The target is a PaaI family thioesterase from Pseudomonadota: MSLLSKDAQIFLATGFKSAPVAKTMGLILTYDDEGNAQIAWKREPGYDHGMGDTHGGIFCTMLDSAGWFTVAAQCKKMVVTSDLHVRMLQPAKQQDLVATARMVRSGGKLAVASMELHSADGQLVATGTASFAILGDLPI

The starting binder is a 116-residue nanobody: QLQLVESGGGLVQAGGSMRLSCAASGSADLPYAGWHRQAPGKQRELVAAISDDDSSYDDSVKGRFTISRDNTKNTVYLQMNSLKVEDTAVYYCARIRGFFSFEIYWGQGTQVTVSS

Predicted starting complex, target first:
């Protein structure tokens, strides 16, 4: 079992449940044993683009969240996304989605994560990288 | 202006129960509450948290402690059952305005002592 910031994971997962975007979209945050965030989403047609599949903005939201909550928990820091780069590889095909992340680098002022978005059938739908500016300690 | 008033601590035998309360004065909406504890010589640790009506617990207290809230009284509770000597600590209530704000409010702490 990872000893990385269990207090931070409790704080962040509890707070995410009340975040407006999480409640509106139905996003669910969990952590794996290595302290990496997993963002799960059950498909909702209301988030479709005009051609009848999940809007790419949903991919971006999920990837950003997975990276953000991985960095915040592992560093025990409040952060803000400074940039997000997403490659959209194939359509979701109206499936449920899961975003995962891992830390790439952590410094005193900046952290970098990489992220993947998979559909329920296991296909890689998108990849992302993001930088996070470190603002201060988590209030724990 | 905002004040947190903790109550309910004291001495209890192992196996017993105790309920802590954390009332917030003022008009602020405080959607997050957490109960932390600090045993002698140890770091403060988060044992339970609630946001809206969803809650999370540290593994050491899961199944024994329950966090709840009464929005009409702006009060958060920690029900502690099946208490163990290792639960002995000063318990602190924390409240946060908005999840991503840095505005955290702490109570002064209440001693919980569990005797064998």
């Amino acid at each position: 079992m990872s000893l990385l910031s269990k207090d931070a994971q409790i704080f962040l997962a509890t707070g995410f449940k009340s975040a407006p975007v999480a409640k509106t979209m139905g996003l669910i945050l969990t952590y794996d044993d290595e302290g990496n965030a997993q963002i799960a989403w059950k498909r909702e047609p209301g988030y479709d683009h005009g051609m009848g599949d999940t809007h790419g903005g949903i991919f971006c939201t999920m990837l950003d969240s997975a990276g953000w909550f991985t960095v915040a928990a592992q560093c025990k820091k409040m952060v803000v996304t400074s940039d997000l780069h997403v490659r959209m590889l194939q359509p979701a095909k109206q499936q449920d989605l899961v975003a995962t992340a891992r830390m790439v680098r952590s410094g005193g002022k900046l952290a970098v994560a990489s992220m993947e978005l998979h559909s329920a059938d296991g296909q890689l739908v998108a990849t992302g990288t993001a930088s996070f500016a470190i603002l201060g300690d988590l209030p724990i | 202006q905002l004040q947190l008033v903790e109550s309910g601590g004291g001495l209890v035998q192992a196996g017993g129960s105790m309920r802590l309360s954390c009332a917030a004065s003022g008009s602020a909406d405080l959607p997050y509450a957490g109960w932390h504890r600090q045993a002698p010589g140890k770091q403060r640790e988060l044992v339970a948290a609630i946001s809206d009506d969803d809650s999370s617990y540290d593994d050491s207290v899961k199944g024994r402690f329950t966090i709840s809230r009464d929005n009409t009284k702006n009060t958060v509770y920690l029900q502690m059952n099946s208490l163990k000597v290792e639960d002995t600590a000063v318990y602190y209530c924390a409240r946060i305005r908005g999840f991503f704000s840095f505005e955290i409010y702490w109570g002064q702490g209440t001693q919980v002592t569990v005797s064998s």

The site centres on a helical stretch of the target that includes Ile10, Phe11, Thr14, Lys17 and Ser18, and extends to Lys23, to Met78 on a strand, and to Pro139 and Ile140 in a loop. Numbering runs sequentially along each chain and follows no antibody scheme. Every structure and binding effect here is computed, and none is measured.

Should we expect p.Phe102Val, in the binder's CDR3, to leave binding intact, or change it? The prediction is a change for the worse. Phe102 rests against target Met78, whereas the valine variant has no reliable placement. Valine may be too short to supply that contact.

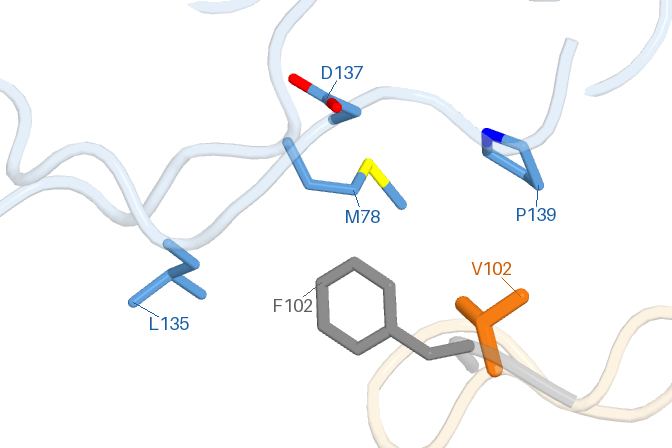
The p.Phe102Val substitution, old side chain gray and new orange, with target Met78, Asp137 and Pro139 in blue. Here and below, any dashes link polar atoms that lie close in one sampled model; only those that persist from model to model count as bonds in the text.

Does p.Tyr32Arg, in CDR1, leave binding unchanged? No, predicted binding goes down. Tyrosine lies against target Phe11 and Thr14, and with arginine no convincing complex emerges. A flexible, charged side chain probably replaces the ring poorly here.

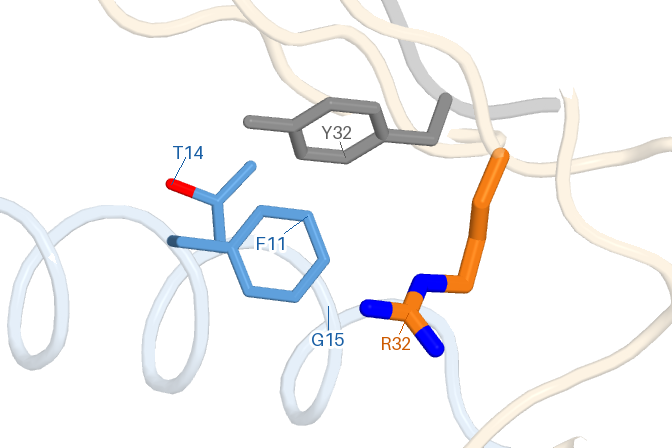
The p.Tyr32Arg substitution with target Phe11, Thr14 and Gly15.

Does p.Phe100Ile, in CDR3, improve binding, or is it a liability? It is a predicted liability. Phe100 meets target Trp68 and Met78, while the variant's position is uncertain. Those large hydrophobic partners may prefer a flat ring to a branched chain.

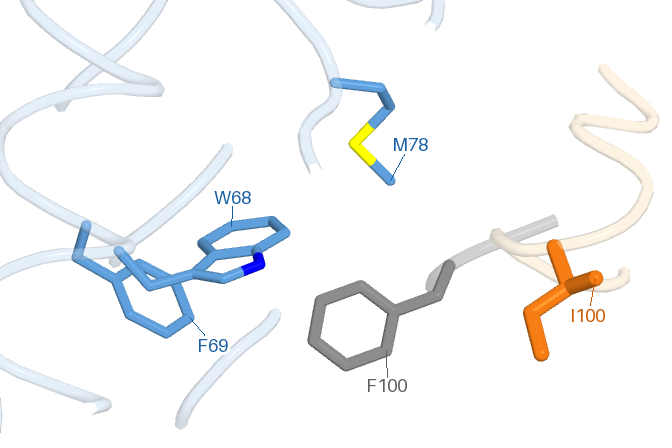
The p.Phe100Ile substitution with target Trp68, Phe69 and Met78.

Would one expect p.Ile96Lys, in CDR3, to weaken binding? No, far better binding is predicted, and this variant replaces the start as the incumbent, the best design so far. Isoleucine touches target Phe11 and Pro139. Lysine stays against Pro139 and hydrogen-bonds to its backbone, a plausible source of the gain. Elsewhere, binder Asp58 and Ile104 pick up target Ile10 and Ile140 respectively, binder Tyr32 and Ser51 leave target Thr14, and binder Phe102 leaves target Met78.

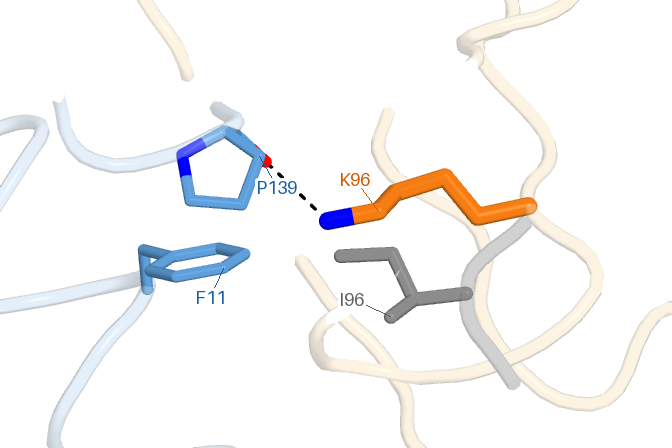
The p.Ile96Lys substitution with target Phe11 and Pro139.

Suppose we introduce p.Phe102Pro in CDR3: would that be an upgrade? Yes, a predicted upgrade, and it is carried forward. Phe102 now only grazes target Asp137 and Pro139, and proline only grazes Pro139. These contacts do not explain the gain, though a bulky ring may be dispensable once it has left Met78.

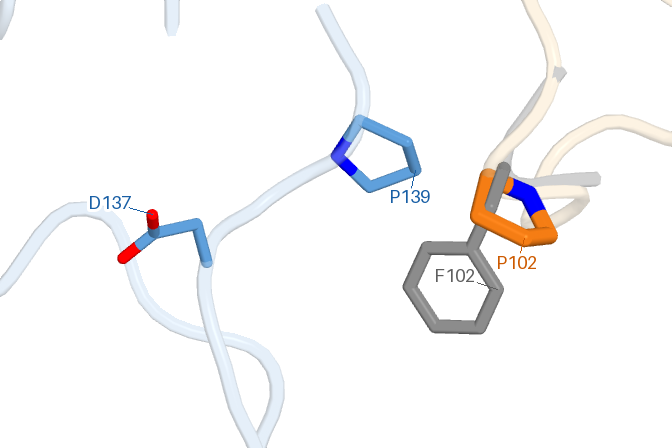
The p.Phe102Pro substitution with target Asp137 and Pro139.

Does the p.Lys96Leu variant bind less well than the incumbent? Yes, far less well in the prediction, with no dependable pose. Leucine cannot donate lysine's hydrogen bond to the backbone of target Pro139. Neither can isoleucine, which suggests that this CDR3 position needs the amino group.

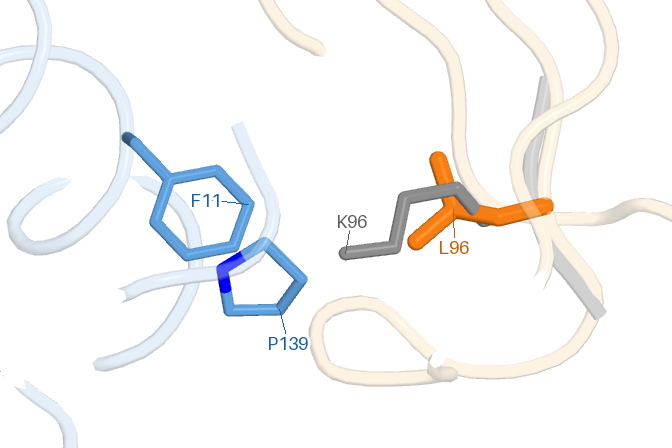
The p.Lys96Leu substitution with target Phe11 and Pro139.

Should we expect p.Ser56Thr, in CDR2, to leave binding intact, or change it? Predicted binding stays about the same, and serine remains. Both residues nestle against target Thr14 and hydrogen-bond to it, its backbone and Lys17. Threonine also reaches target Ile10, to no evident benefit.

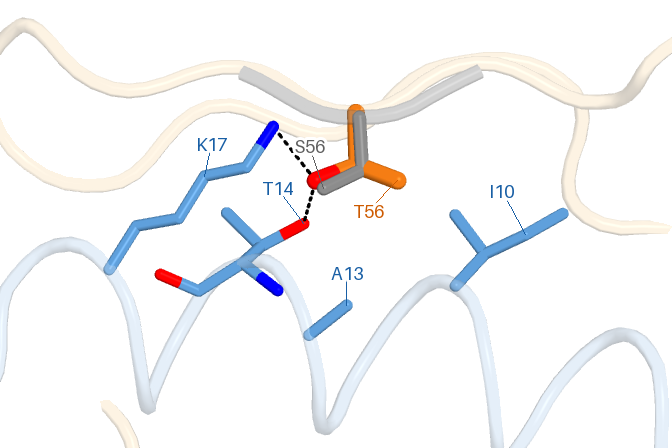
The p.Ser56Thr substitution with target Ile10, Thr14 and Lys17.

Does p.Tyr32Gly, in CDR1, leave binding unchanged? No, computed binding falls. Glycine gives up the ring's contact with target Phe11. Binder Phe100 trades target Trp68 for Phe11 and Gly15, while binder Lys96 and Ile104 lose their packing against the target loop. Together with the arginine result, this suggests that the ring matters.

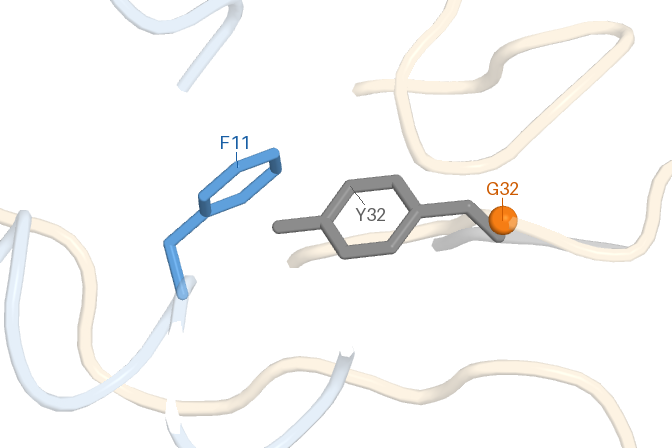
The p.Tyr32Gly substitution with target Phe11.

Does p.Ser51Leu, in CDR2, improve binding, or is it a liability? It improves predicted binding and joins the incumbent. Serine hydrogen-bonds to target Ser18; leucine bonds to it through its own backbone and adds packing, which may explain the advantage. Meanwhile, binder Lys96 shifts its packing from target Pro139 to Phe11, and binder Phe99 loses target Thr14.

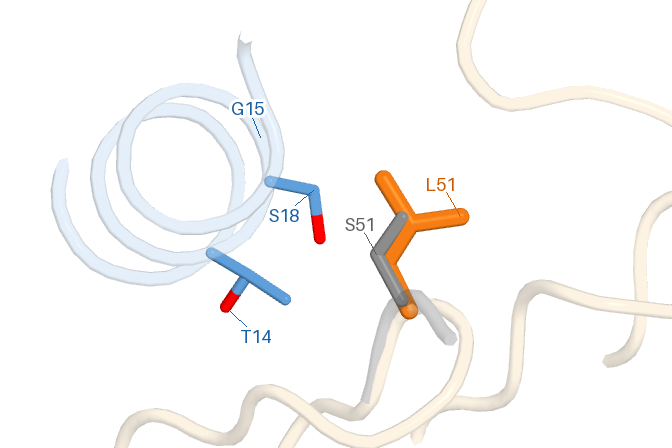
The p.Ser51Leu substitution with target Thr14, Gly15 and Ser18.

Would the CDR1 variant p.Pro31Glu be expected to bind less well than the incumbent? Yes, much weaker binding is predicted. Proline has no stable contact with the target, while glutamate brushes target Ser18, Pro20 and Lys23 in a different pose. Proline's rigid ring may help by shaping the binder's loop.

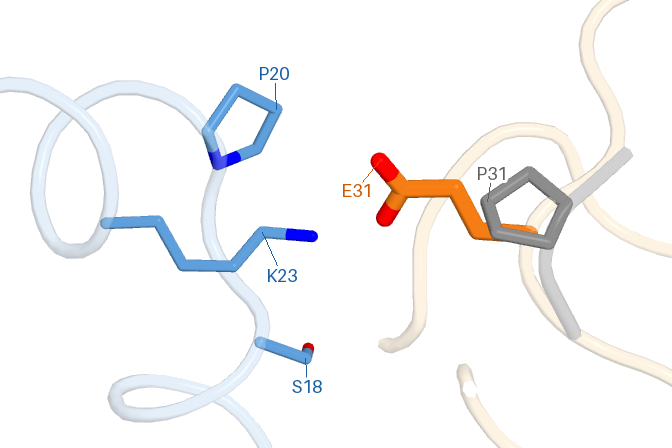
The p.Pro31Glu substitution with target Ser18, Pro20 and Lys23.

Suppose we swap in p.Ala49Gln, in CDR2: would that be an upgrade? No, the prediction is a large downgrade. Alanine's methyl group sits against target Thr14, and the glutamine variant finds no trustworthy fit. There is probably too little room for the longer side chain.

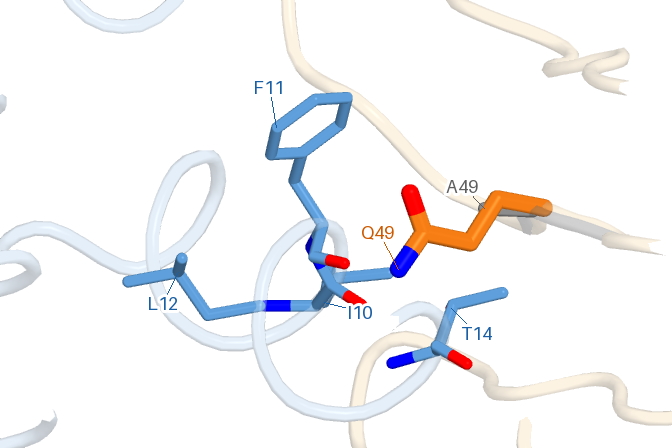
The p.Ala49Gln substitution with target Ile10, Phe11 and Thr14.

Does the CDR3 variant p.Phe99Gly bind less well than the incumbent? Yes, modelled binding is far weaker. The ring covers target Phe11 and Gly15. Without it the binder sits differently, and glycine's backbone hydrogen-bonds to target Ser18 and the backbone of Thr14. Those bonds apparently cannot make up for the lost hydrophobic cover.

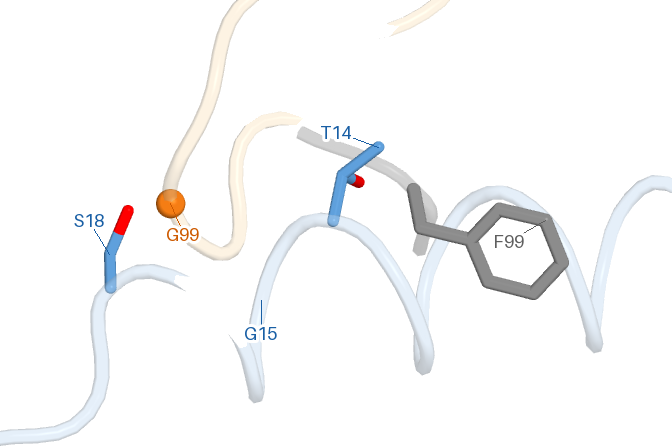
The p.Phe99Gly substitution with target Thr14, Gly15 and Ser18.

Should we expect p.Ser56Ile, in CDR2, to preserve binding, or change it? The computed change is sharply for the worse, leaving no credible pose. Isoleucine lacks the hydroxyl that serine offers to target Thr14 and Lys17. Since the similarly branched threonine is tolerated in its trial, lost hydrogen bonding is a likelier cause than branching.

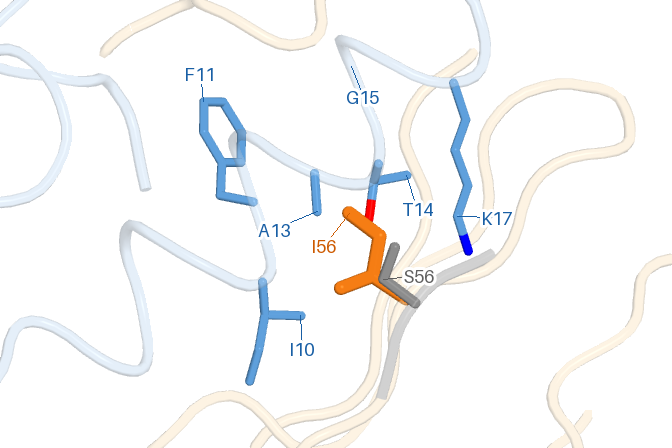
The p.Ser56Ile substitution with target Ile10, Thr14 and Lys17.

Does p.Pro102Thr, in CDR3, leave binding unchanged? Yes, essentially unchanged in the prediction, and proline stays. Either residue only skims target Pro139. Binder Ser56 gains target Ile10, and binder Lys96 moves its packing from target Phe11 to Pro139, with little net effect.

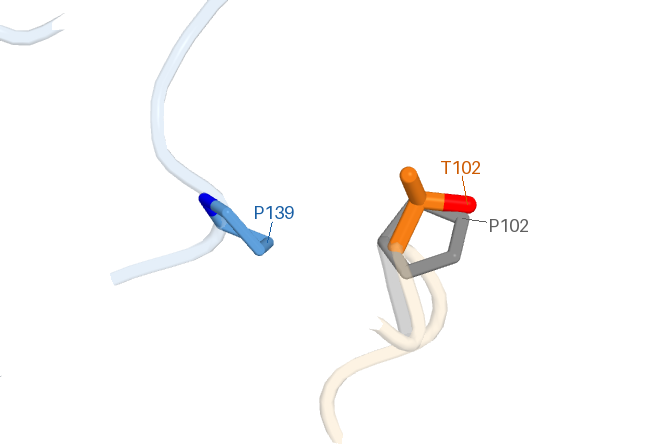
The p.Pro102Thr substitution with target Pro139.

Does p.Asp54Leu, in CDR2, improve binding, or is it a liability? It is predicted to be a severe liability. Aspartate leans on target Lys17, hydrogen-bonds to Ser18 and forms a salt bridge with Lys23. Leucine instead meets target Ile10, Phe11 and Thr14 in a rearranged complex. The carboxylate probably helps orient the binder on this positively charged patch.

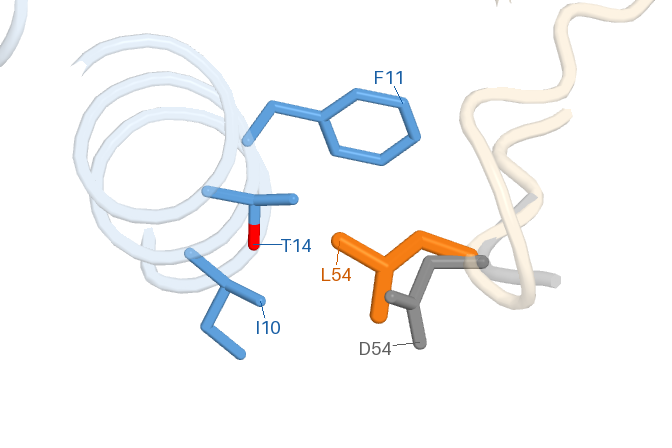
The p.Asp54Leu substitution with target Ile10, Phe11 and Thr14.

Would one expect the CDR1 variant p.Pro31Lys to bind less well than the incumbent? Yes, predicted binding is far weaker. Neither residue keeps a lasting contact with the target, yet the pose changes. Opposite charges fare similarly here, which points to the loss of proline's backbone constraint.

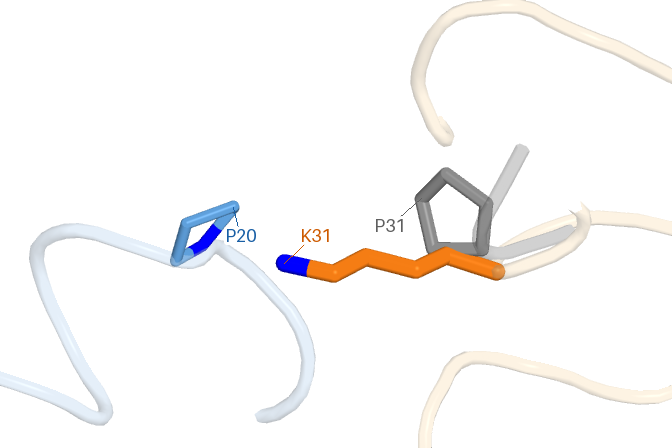
The p.Pro31Lys substitution with target Pro20.

Suppose we introduce p.Pro102Glu in CDR3: would that be an upgrade? No, the prediction is more of a wash, and the incumbent stands. Glutamate, like proline, scarcely reaches target Pro139, although binder Lys96 loses its contact with target Phe11. Position 102 now appears peripheral.

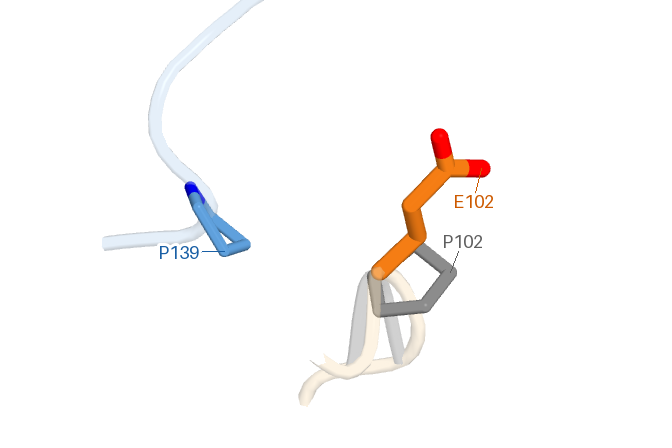
The p.Pro102Glu substitution with target Pro139.

The best design overall carries p.Ser51Leu, p.Ile96Lys and p.Phe102Pro, has a confidently modelled interface, and is predicted to bind far better than the start: QLQLVESGGGLVQAGGSMRLSCAASGSADLPYAGWHRQAPGKQRELVAAILDDDSSYDDSVKGRFTISRDNTKNTVYLQMNSLKVEDTAVYYCARKRGFFSPEIYWGQGTQVTVSS

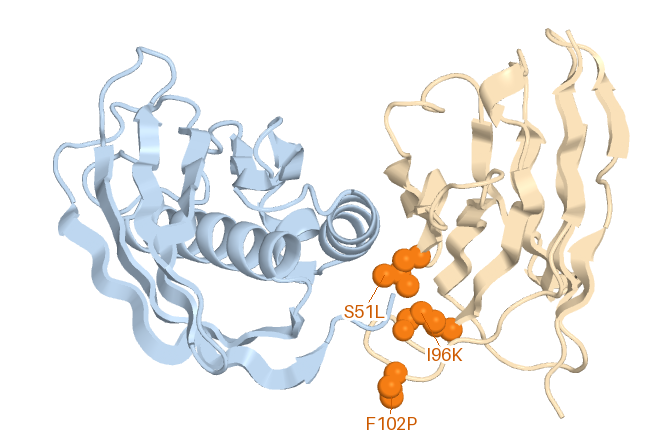
The final complex, target pale blue and binder pale orange, with side chains that differ from the start as orange spheres.

What, then, does this target want from a binder? The predictions favor hydrophobic cover for target Phe11, supplied by the binder's aromatic Tyr32 and Phe99 and its framework Leu46, and a ring at binder position 100 against target Met78. They strongly favor lysine at binder position 96, which can hydrogen-bond to the backbone of target Pro139. Along CDR2, they favor a small residue at 49, leucine at 51 against target Ser18, a carboxylate at 54 for target Lys23, and a hydroxyl at 56 for target Thr14 and Lys17.

Within the binder, the predictions argue against removing those rings, enlarging Ala49, replacing Pro31 with a charged residue, or putting aliphatic side chains at 54, 56 or 96. Position 102 offers more freedom once Lys96 is present, with proline, threonine and glutamate expected to serve about equally well.